Designing a nanobody against a bacterial copper chaperone

The starting design is a nanobody that sits across a helix and a neighbouring strand of its target, a bacterial copper chaperone. Every structure and every effect on binding described here is predicted by computation, not measured.

Target sequence: MKEKVFNVSGMKCKHCVMTVTEAVSEVEGVQSCDVSLEKGTVTVKFDDTVDESEISSAIKEEGFGVA

Starting nanobody: EVQLVESGGGVVQPGGSLRLSCAASGFPYDFGIMYWYRQAAGIERELIASITSRGRAKYVDSVKGRFTISRDNSENTMYLQMNSLRAEDTGLYYCAKRHVYEIGGRVYSSPDFDVWGQGTLVTVSS

Predicted starting complex, target first:
């Protein structure tokens, strides 16, 4: 079980946060997703078999930046 | 409170078609991935298709080209169009939706929050 905090830019409202949450949840092996609009962060717990680049790519595909 | 209700199952001949519906109620948001699973007797429930609130669909290989998932967010309803049905498609079909919780300015999601329907039976028999 791995955990990573992604710094995500472009989340301006609740709709954006919900969109990011959905995109991260689409990645197979994600066990939890905790998105903070205030901090601009996405904290993800995921199986060891998941490459974190899959998560960052999912966020980017929805139009948000990932640091 | 939150609920998913499947409908549209039935008995059909091989090569036939069925359209399943999954009506969602009680969810505070239209966000959340929706899924179709199926379970044949003696087998674990398997994911067969998923669709995001923005309309991006995914399918397992065994149903690609035959099944089409769609979603109407204004009706809070997901559909599964099943064409060219085969005997091996027989099973109990469940829908599921990823529930998303919001507390303050934070949003949480996990597979543990998935909401499941009761299932609708599809029988493909010659």
């Amino acid at each position: 079980m791995k955990e990573k905090v992604f710094n995500v830019s472009g989340m301006k409202c609740k709709h954006c946060v919900m969109t990011v949450t959905e995109a991260v949840s689409e990645v197979e092996g994600v066990q939890s997703c905790d998105v903070s609009l205030e901090k601009g962060t996405v904290t993800v717990k995921f199986d060891d078999t998941v490459d974190e680049s899959e998560i960052s790519s999912a966020i980017k595909e929805e139009g948000f930046g990932v640091a | 409170e939150v609920q998913l209700v499947e409908s549209g199952g039935g008995v059909v001949q091989p090569g036939g078609s069925l359209r399943l519906s999954c009506a969602a109620s009680g969810f505070p948001y239209d966000f959340g991935i929706m899924y179709w699973y199926r379970q044949a007797a003696g087998i674990e429930r398997e994911l067969i298709a998923s669709i995001t609130s923005r309309g991006r669909a995914k399918y397992v290989d065994s149903v690609k080209g035959r099944f089409t998932i769609s979603r109407d967010n204004s009706e809070n309803t997901m559909y599964l169009q099943m064409n060219s049905l085969r005997a091996e498609d027989t099973g109990l079909y469940y829908c599921a939706k990823r529930h998303v919780y919001e507390i303050g300015g934070r949003v949480y999601s996990s597979p543990d929050f998935d909401v499941w329907g009761q299932g609708t039976l599809v029988t493909v028999s010659s």

Residues are numbered sequentially along each chain, not by an antibody scheme, and all changes are in the binder. Its first binding loop, CDR1, lies along the target helix from Lys14 to Glu26. CDR2 faces an acidic patch formed by target Glu22, Glu26, Glu61 and Glu62. CDR3 runs beside the target strand from Gln31 to Ser36, pairing with it backbone to backbone, and also reaches the helix.

1. What happens on changing tyrosine 108 to histidine, where the CDR3 tyrosine rests against target Asp34? The mutant ranks about the same, so the starting design remains the current lead. His108 hydrogen-bonds to the backbone of target Cys33. Elsewhere, binder Val100 leaves target Met18, and binder Arg106 comes near the like charge of target Lys39. The gain and the costs may cancel.

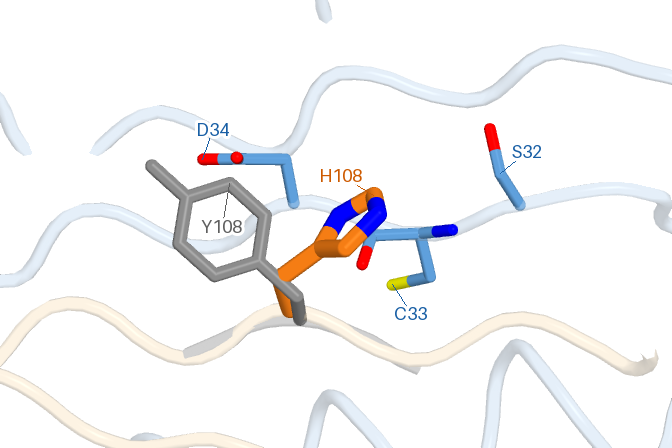
Tyrosine 108 to histidine, with the old side chain in gray, the new one in orange, and target Ser32, Cys33 and Asp34 in blue. The close-ups each come from a single predicted structure, whose polar contacts are dashed; the text counts only contacts that most of the models share.

2. In CDR2, Lys58 lies against target Glu26 and forms a salt bridge with it. What does changing lysine 58 to tyrosine do? Predicted binding is far weaker, and the change is dropped. The mutant cannot be placed reliably on the target, so its contacts are unknown. The likely cost is the loss of a positive charge facing the acidic patch, though the ring's bulk may also matter.

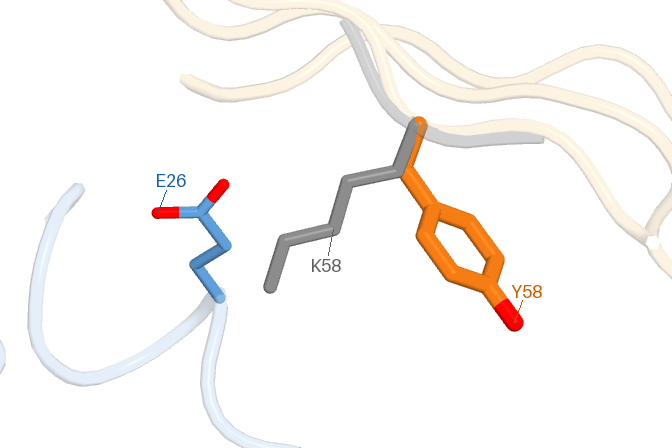
Lysine 58 to tyrosine beside target Glu26, overlaid on the earlier design's pose.

3. Binder Phe31 covers target His15, Met18 and Thr19, while the backbone of Gly32 hydrogen-bonds to target Glu22. How does a mutant with phenylalanine 31 to glutamine and glycine 32 to asparagine fare? It ranks far worse and is set aside. No dependable bound arrangement emerges. Removing the aromatic cover from the helix could be responsible, as could adding a side chain where glycine lets the loop approach closely.

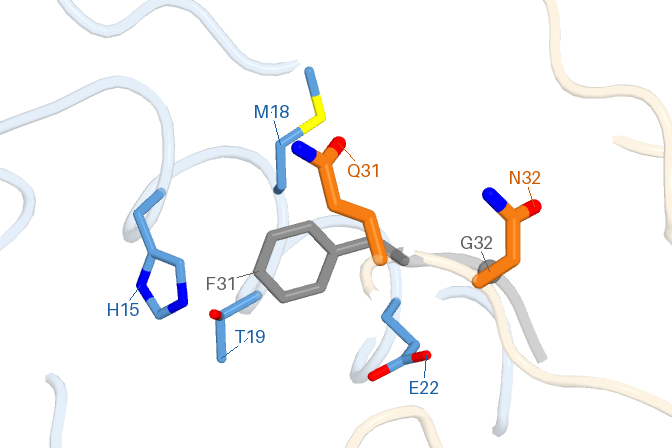
Phenylalanine 31 to glutamine and glycine 32 to asparagine, overlaid on the earlier pose with target His15, Met18, Thr19 and Glu22.

4. Binder Ser109 hydrogen-bonds to target Ser25 and pairs its backbone with target Cys33. What follows from serine 109 to phenylalanine, together with glycine 32 to lysine at the backbone contact with target Glu22? The modelled interface deteriorates, and the current lead stands. The mutant's position is uncertain. Both changes put large side chains where small ones sat close to the target, so crowding at either site is plausible.

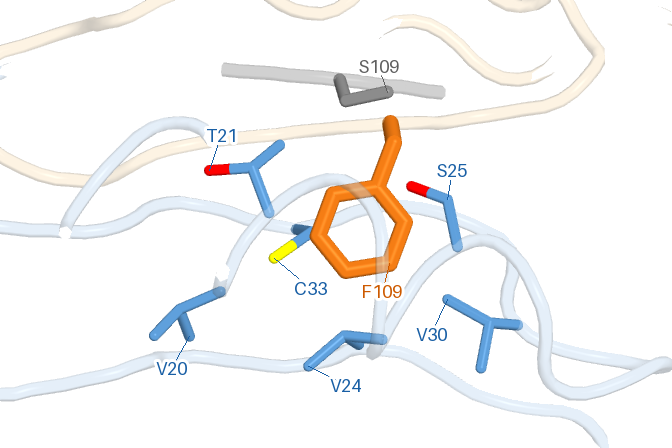
Serine 109 to phenylalanine, overlaid on the earlier pose near target Thr21, Val24, Ser25 and Cys33.

5. Binder Arg98 only grazes target Ser25. Does changing arginine 98 to serine matter? Predicted binding is essentially unchanged, and the change is not kept. Ser98 makes no lasting contact with the target, and the result suggests that the arginine's length and charge contribute little here.

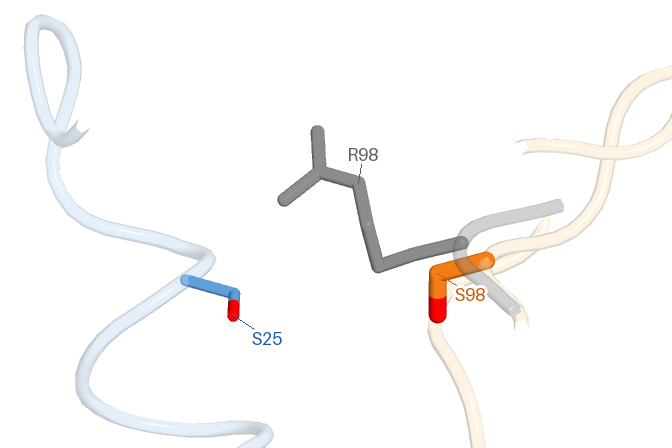
Arginine 98 to serine near target Ser25.

6. What comes of pairing glycine 32 to methionine with tyrosine 108 to serine, at the binder's contacts with target Glu22 and Asp34 respectively? The mutant ranks far worse than the current lead and is discarded. Its contacts cannot be read with confidence. Methionine may distort a loop that relies on glycine's flexibility, and serine offers much less packing surface than tyrosine, but the effects cannot be separated.

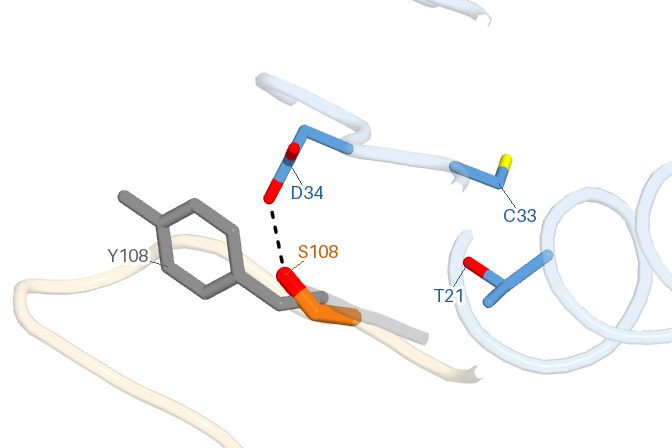
Tyrosine 108 to serine with target Thr21, Cys33 and Asp34.

7. Binder Ser53 hydrogen-bonds to target Glu22 through both backbone and side chain, and binder Ser109 bonds to target Ser25 and Cys33. What is the effect of serine 53 to lysine with serine 109 to methionine? Predicted binding is weaker, so neither change carries forward. No clear docking position is found. Lysine might seem a natural partner for glutamate, but it probably cannot reproduce serine's short-range geometry, and methionine may be too long for its site.

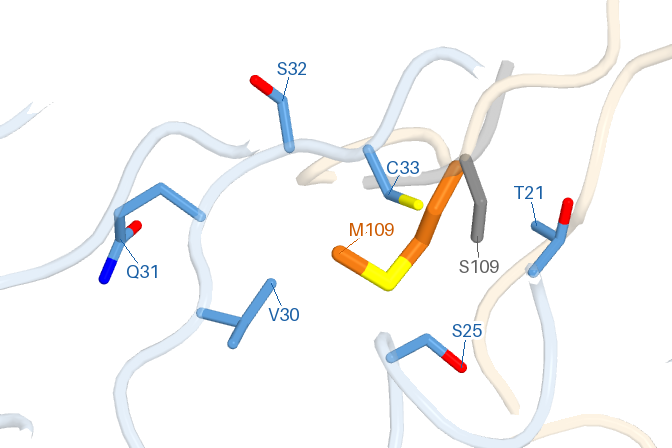
Serine 109 to methionine among target Thr21, Ser25, Val30 and Cys33.

8. How does the binder respond to glycine 32 to asparagine and tyrosine 108 to asparagine, where the old residues meet target Glu22 and Asp34? The modelled interface deteriorates sharply, leaving the current lead in place. The mutant has no trustworthy placement. Every mutant so far that replaces Gly32 loses ground, which casts suspicion on that position, although each also carries a second change.

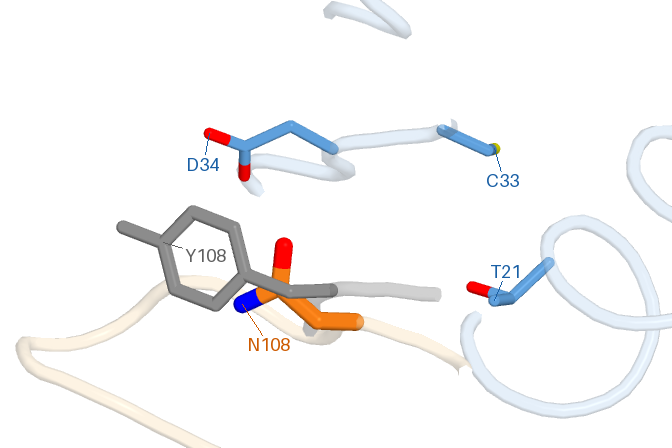
Tyrosine 108 to asparagine with target Thr21, Cys33 and Asp34.

9. Binder Val107 nestles against target Val17, Met18 and Thr21 while its backbone pairs with target Val35. What does valine 107 to glutamine bring? This mutant ranks worse and is not kept. How it would sit is unresolved, but the likely problem is a polar amide on a largely nonpolar patch, where it would give up water without finding good hydrogen-bond partners.

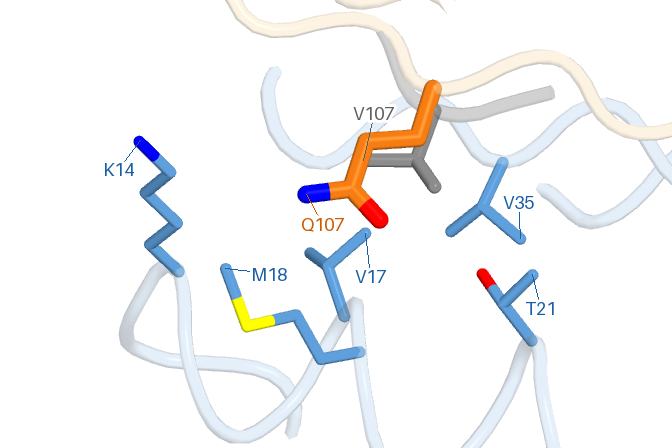
Valine 107 to glutamine among target Lys14, Val17, Met18, Thr21 and Val35.

10. Binder Thr52 lightly brushes target Glu22 and Glu26. What results from changing threonine 52 to tyrosine? The ranking hardly moves, and threonine stays. Tyr52 reaches target Ala23, Glu26 and Glu62 and hydrogen-bonds to Glu26, while binder Arg98 gains a bond to the backbone of target Ser25. However, binder Arg56 loses its salt bridge to target Glu26, and binder Ile33 and Glu102 leave target Ser25 and Lys14 respectively. New contacts appear to be paid for with old ones.

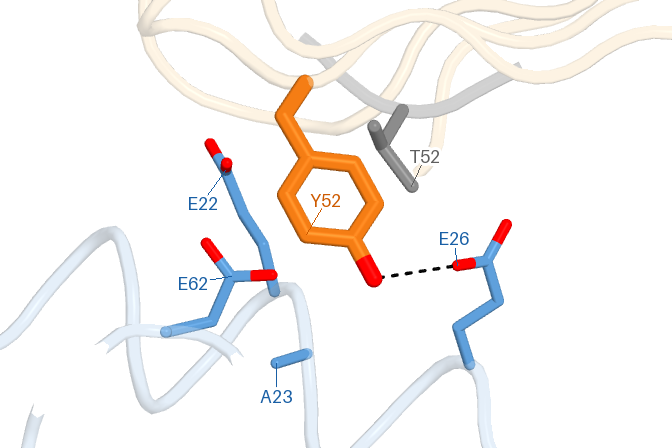
Threonine 52 to tyrosine with target Glu22, Ala23, Glu26 and Glu62.

11. In CDR1, Tyr29 leans on target Lys14 and Met18. How does tyrosine 29 to tryptophan compare? Predicted binding stays about level, and the current lead is retained. Trp29 touches the same residues, so the larger ring seems to find nothing further to grip.

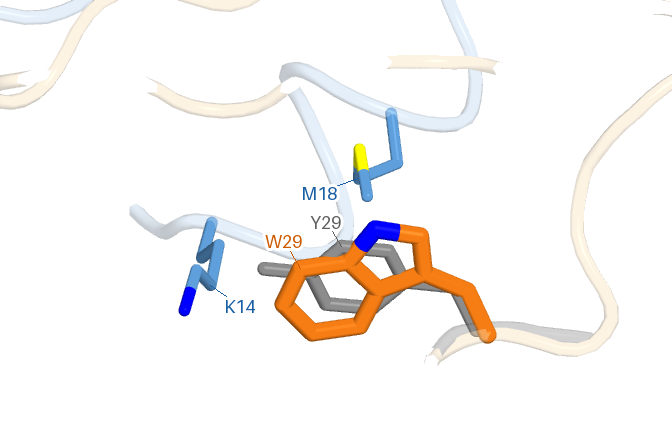
Tyrosine 29 to tryptophan beside target Lys14 and Met18.

12. Binder Tyr108 rests on target Asp34, and its neighbour Ser109 bonds to target Ser25 and Cys33. What happens with tyrosine 108 to isoleucine and serine 109 to threonine? The modelled interface improves, and this mutant becomes the current lead. Ile108 still meets target Asp34. Thr109 keeps the backbone pairing with target Cys33 and trades the Ser25 bond for packing against target Thr21, while binder Glu102 slips off target Lys14. Both new residues are beta-branched, a shape that favors extended strands, so they may steady this stretch of CDR3. Neither can be credited alone.

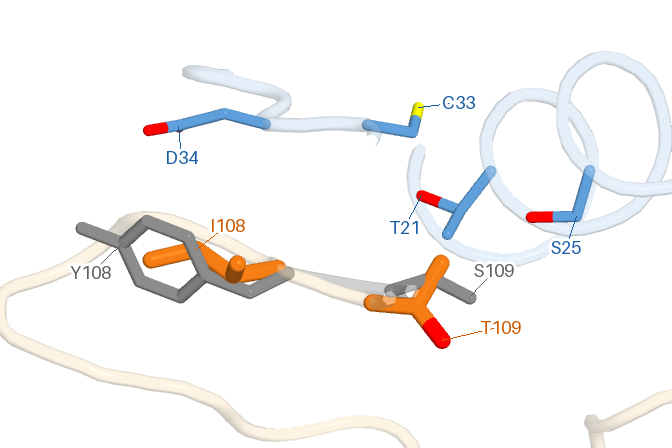
Tyrosine 108 to isoleucine and serine 109 to threonine with target Thr21, Ser25, Cys33 and Asp34.

13. Binder Pro111 sits against target Gln31. What does proline 111 to alanine do? Predicted binding is stronger, and the change joins the current lead. Ala111 forms a backbone-to-backbone hydrogen bond with target Gln31. Proline has no amide hydrogen to donate and restricts backbone shape, so replacing it probably lets the strand pairing extend further.

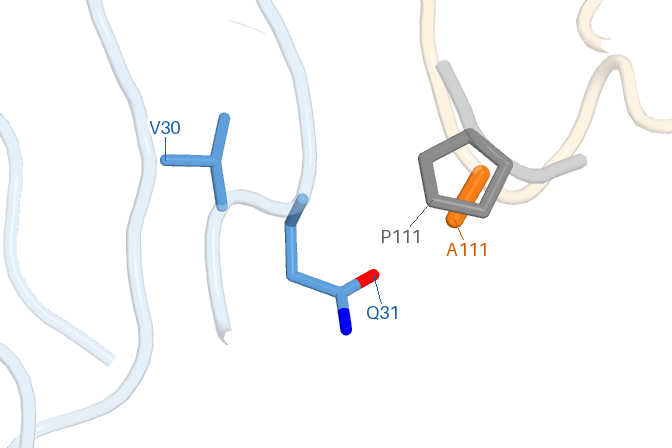
Proline 111 to alanine beside target Val30 and Gln31.

14. In the current lead, Ile33 touches target Ser25 and Glu26. How does isoleucine 33 to phenylalanine turn out? The mutant ranks worse, so isoleucine stays. Phe33 lies against target Glu22 and Ser25, but binder Gly32 loses its backbone bond to target Glu22, and binder Thr109 parts from target Thr21. The bulkier ring may wedge the loops away from the helix.

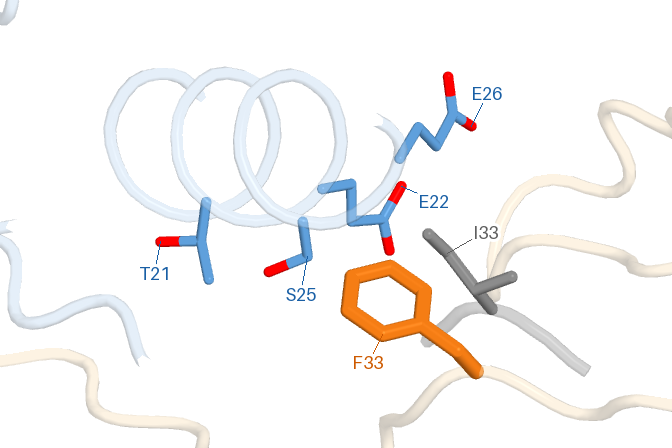
Isoleucine 33 to phenylalanine with target Thr21, Glu22, Ser25 and Glu26.

15. Binder Val107 now contacts target Val17 and Thr21 and pairs with the backbone of target Val35. What about valine 107 to isoleucine? The modelled interface holds steady, and valine is retained. Ile107 preserves those contacts and also reaches target Met18. Set beside the glutamine result, this suggests that nonpolar character matters more here than a little extra size.

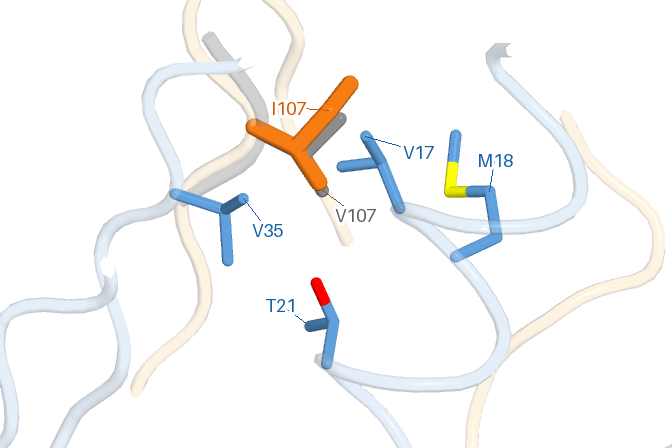
Valine 107 to isoleucine among target Val17, Met18, Thr21 and Val35.

16. Binder Val100 touches target Met18 in the starting design but has no consistent target contact in the current lead. What follows from valine 100 to isoleucine? The mutant ranks better and takes over as the current lead. Ile100 settles against target Met18 and Thr21. Its extra carbon probably closes a gap to the helix while preserving valine's branched, nonpolar character.

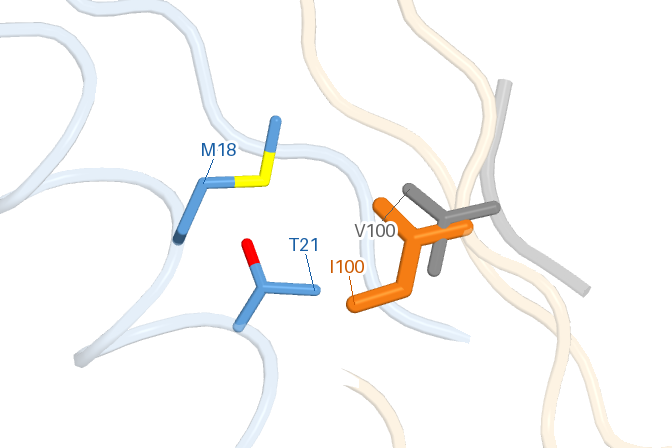
Valine 100 to isoleucine with target Met18 and Thr21.

17. Neither Ile103 nor Phe113 in CDR3 keeps regular contact with the target. What is the effect of isoleucine 103 to valine with phenylalanine 113 to leucine? Predicted binding is far weaker, and both changes are dropped. The new residues also stay clear of the target, yet binder Ser110 loses its hydrogen bond to the backbone of target Gln31 and its packing against target Ser32. Direct contacts at the changed positions do not explain this. One or both original residues may support the loop's shape from within.

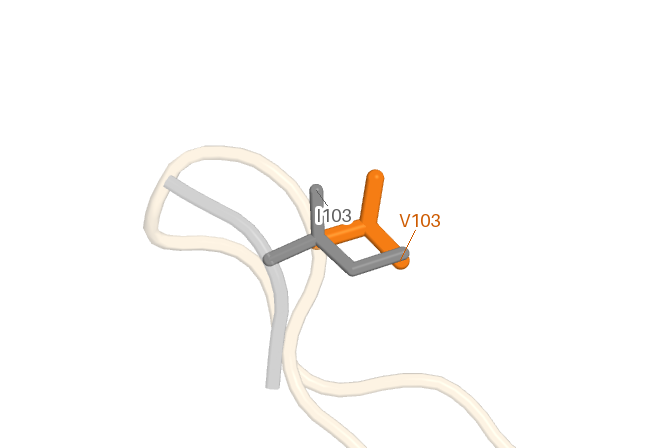
Isoleucine 103 to valine, with no target residue near enough to be drawn.

The best design overall is mutant 16, which combines valine 100 to isoleucine, tyrosine 108 to isoleucine, serine 109 to threonine and proline 111 to alanine. It ranks far better than the starting design, and its modelled interface is of moderate confidence.

Final nanobody: EVQLVESGGGVVQPGGSLRLSCAASGFPYDFGIMYWYRQAAGIERELIASITSRGRAKYVDSVKGRFTISRDNSENTMYLQMNSLRAEDTGLYYCAKRHIYEIGGRVITSADFDVWGQGTLVTVSS

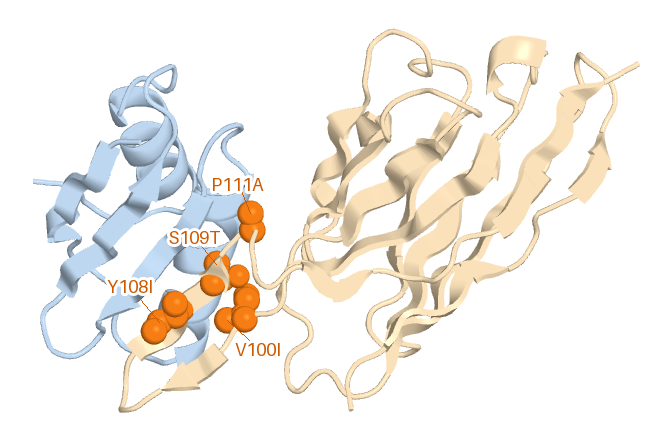
The whole final complex, with the target in pale blue, the binder in pale orange and the side chains that differ from the start as orange spheres.

Against this target, the predictions favor a CDR3 that pairs with the exposed strand, with binder positions 107, 109 and 111 bonding to the backbones of target Val35, Cys33 and Gln31. They prefer the beta-branched combination of Ile108 and Thr109, and alanine over proline at 111. The patch around target Val17, Met18 and Thr21 suits branched, nonpolar binder side chains: isoleucine at 100, and valine or isoleucine at 107.

Along the helix and acidic patch, the favored binder keeps aromatic rings at 29 and 31 over target Met18, small Gly32 and Ser53 against target Glu22, and positive Arg54, Arg56 and Lys58 facing target Glu62 and Glu26. Among these, only Lys58 is shown to matter by a single change. Support for binder Phe31, Gly32 and Ser53 comes from paired changes, and for the arginines from contacts alone.

The predictions argue against trading the binder's charge at 58 for an aromatic ring, placing a polar amide at 107 or enlarging 33 to phenylalanine. With less certainty, they also disfavor replacing Gly32, putting a large side chain at 109, and trimming Ile103 and Phe113 together, even though that pair lies off the contact surface.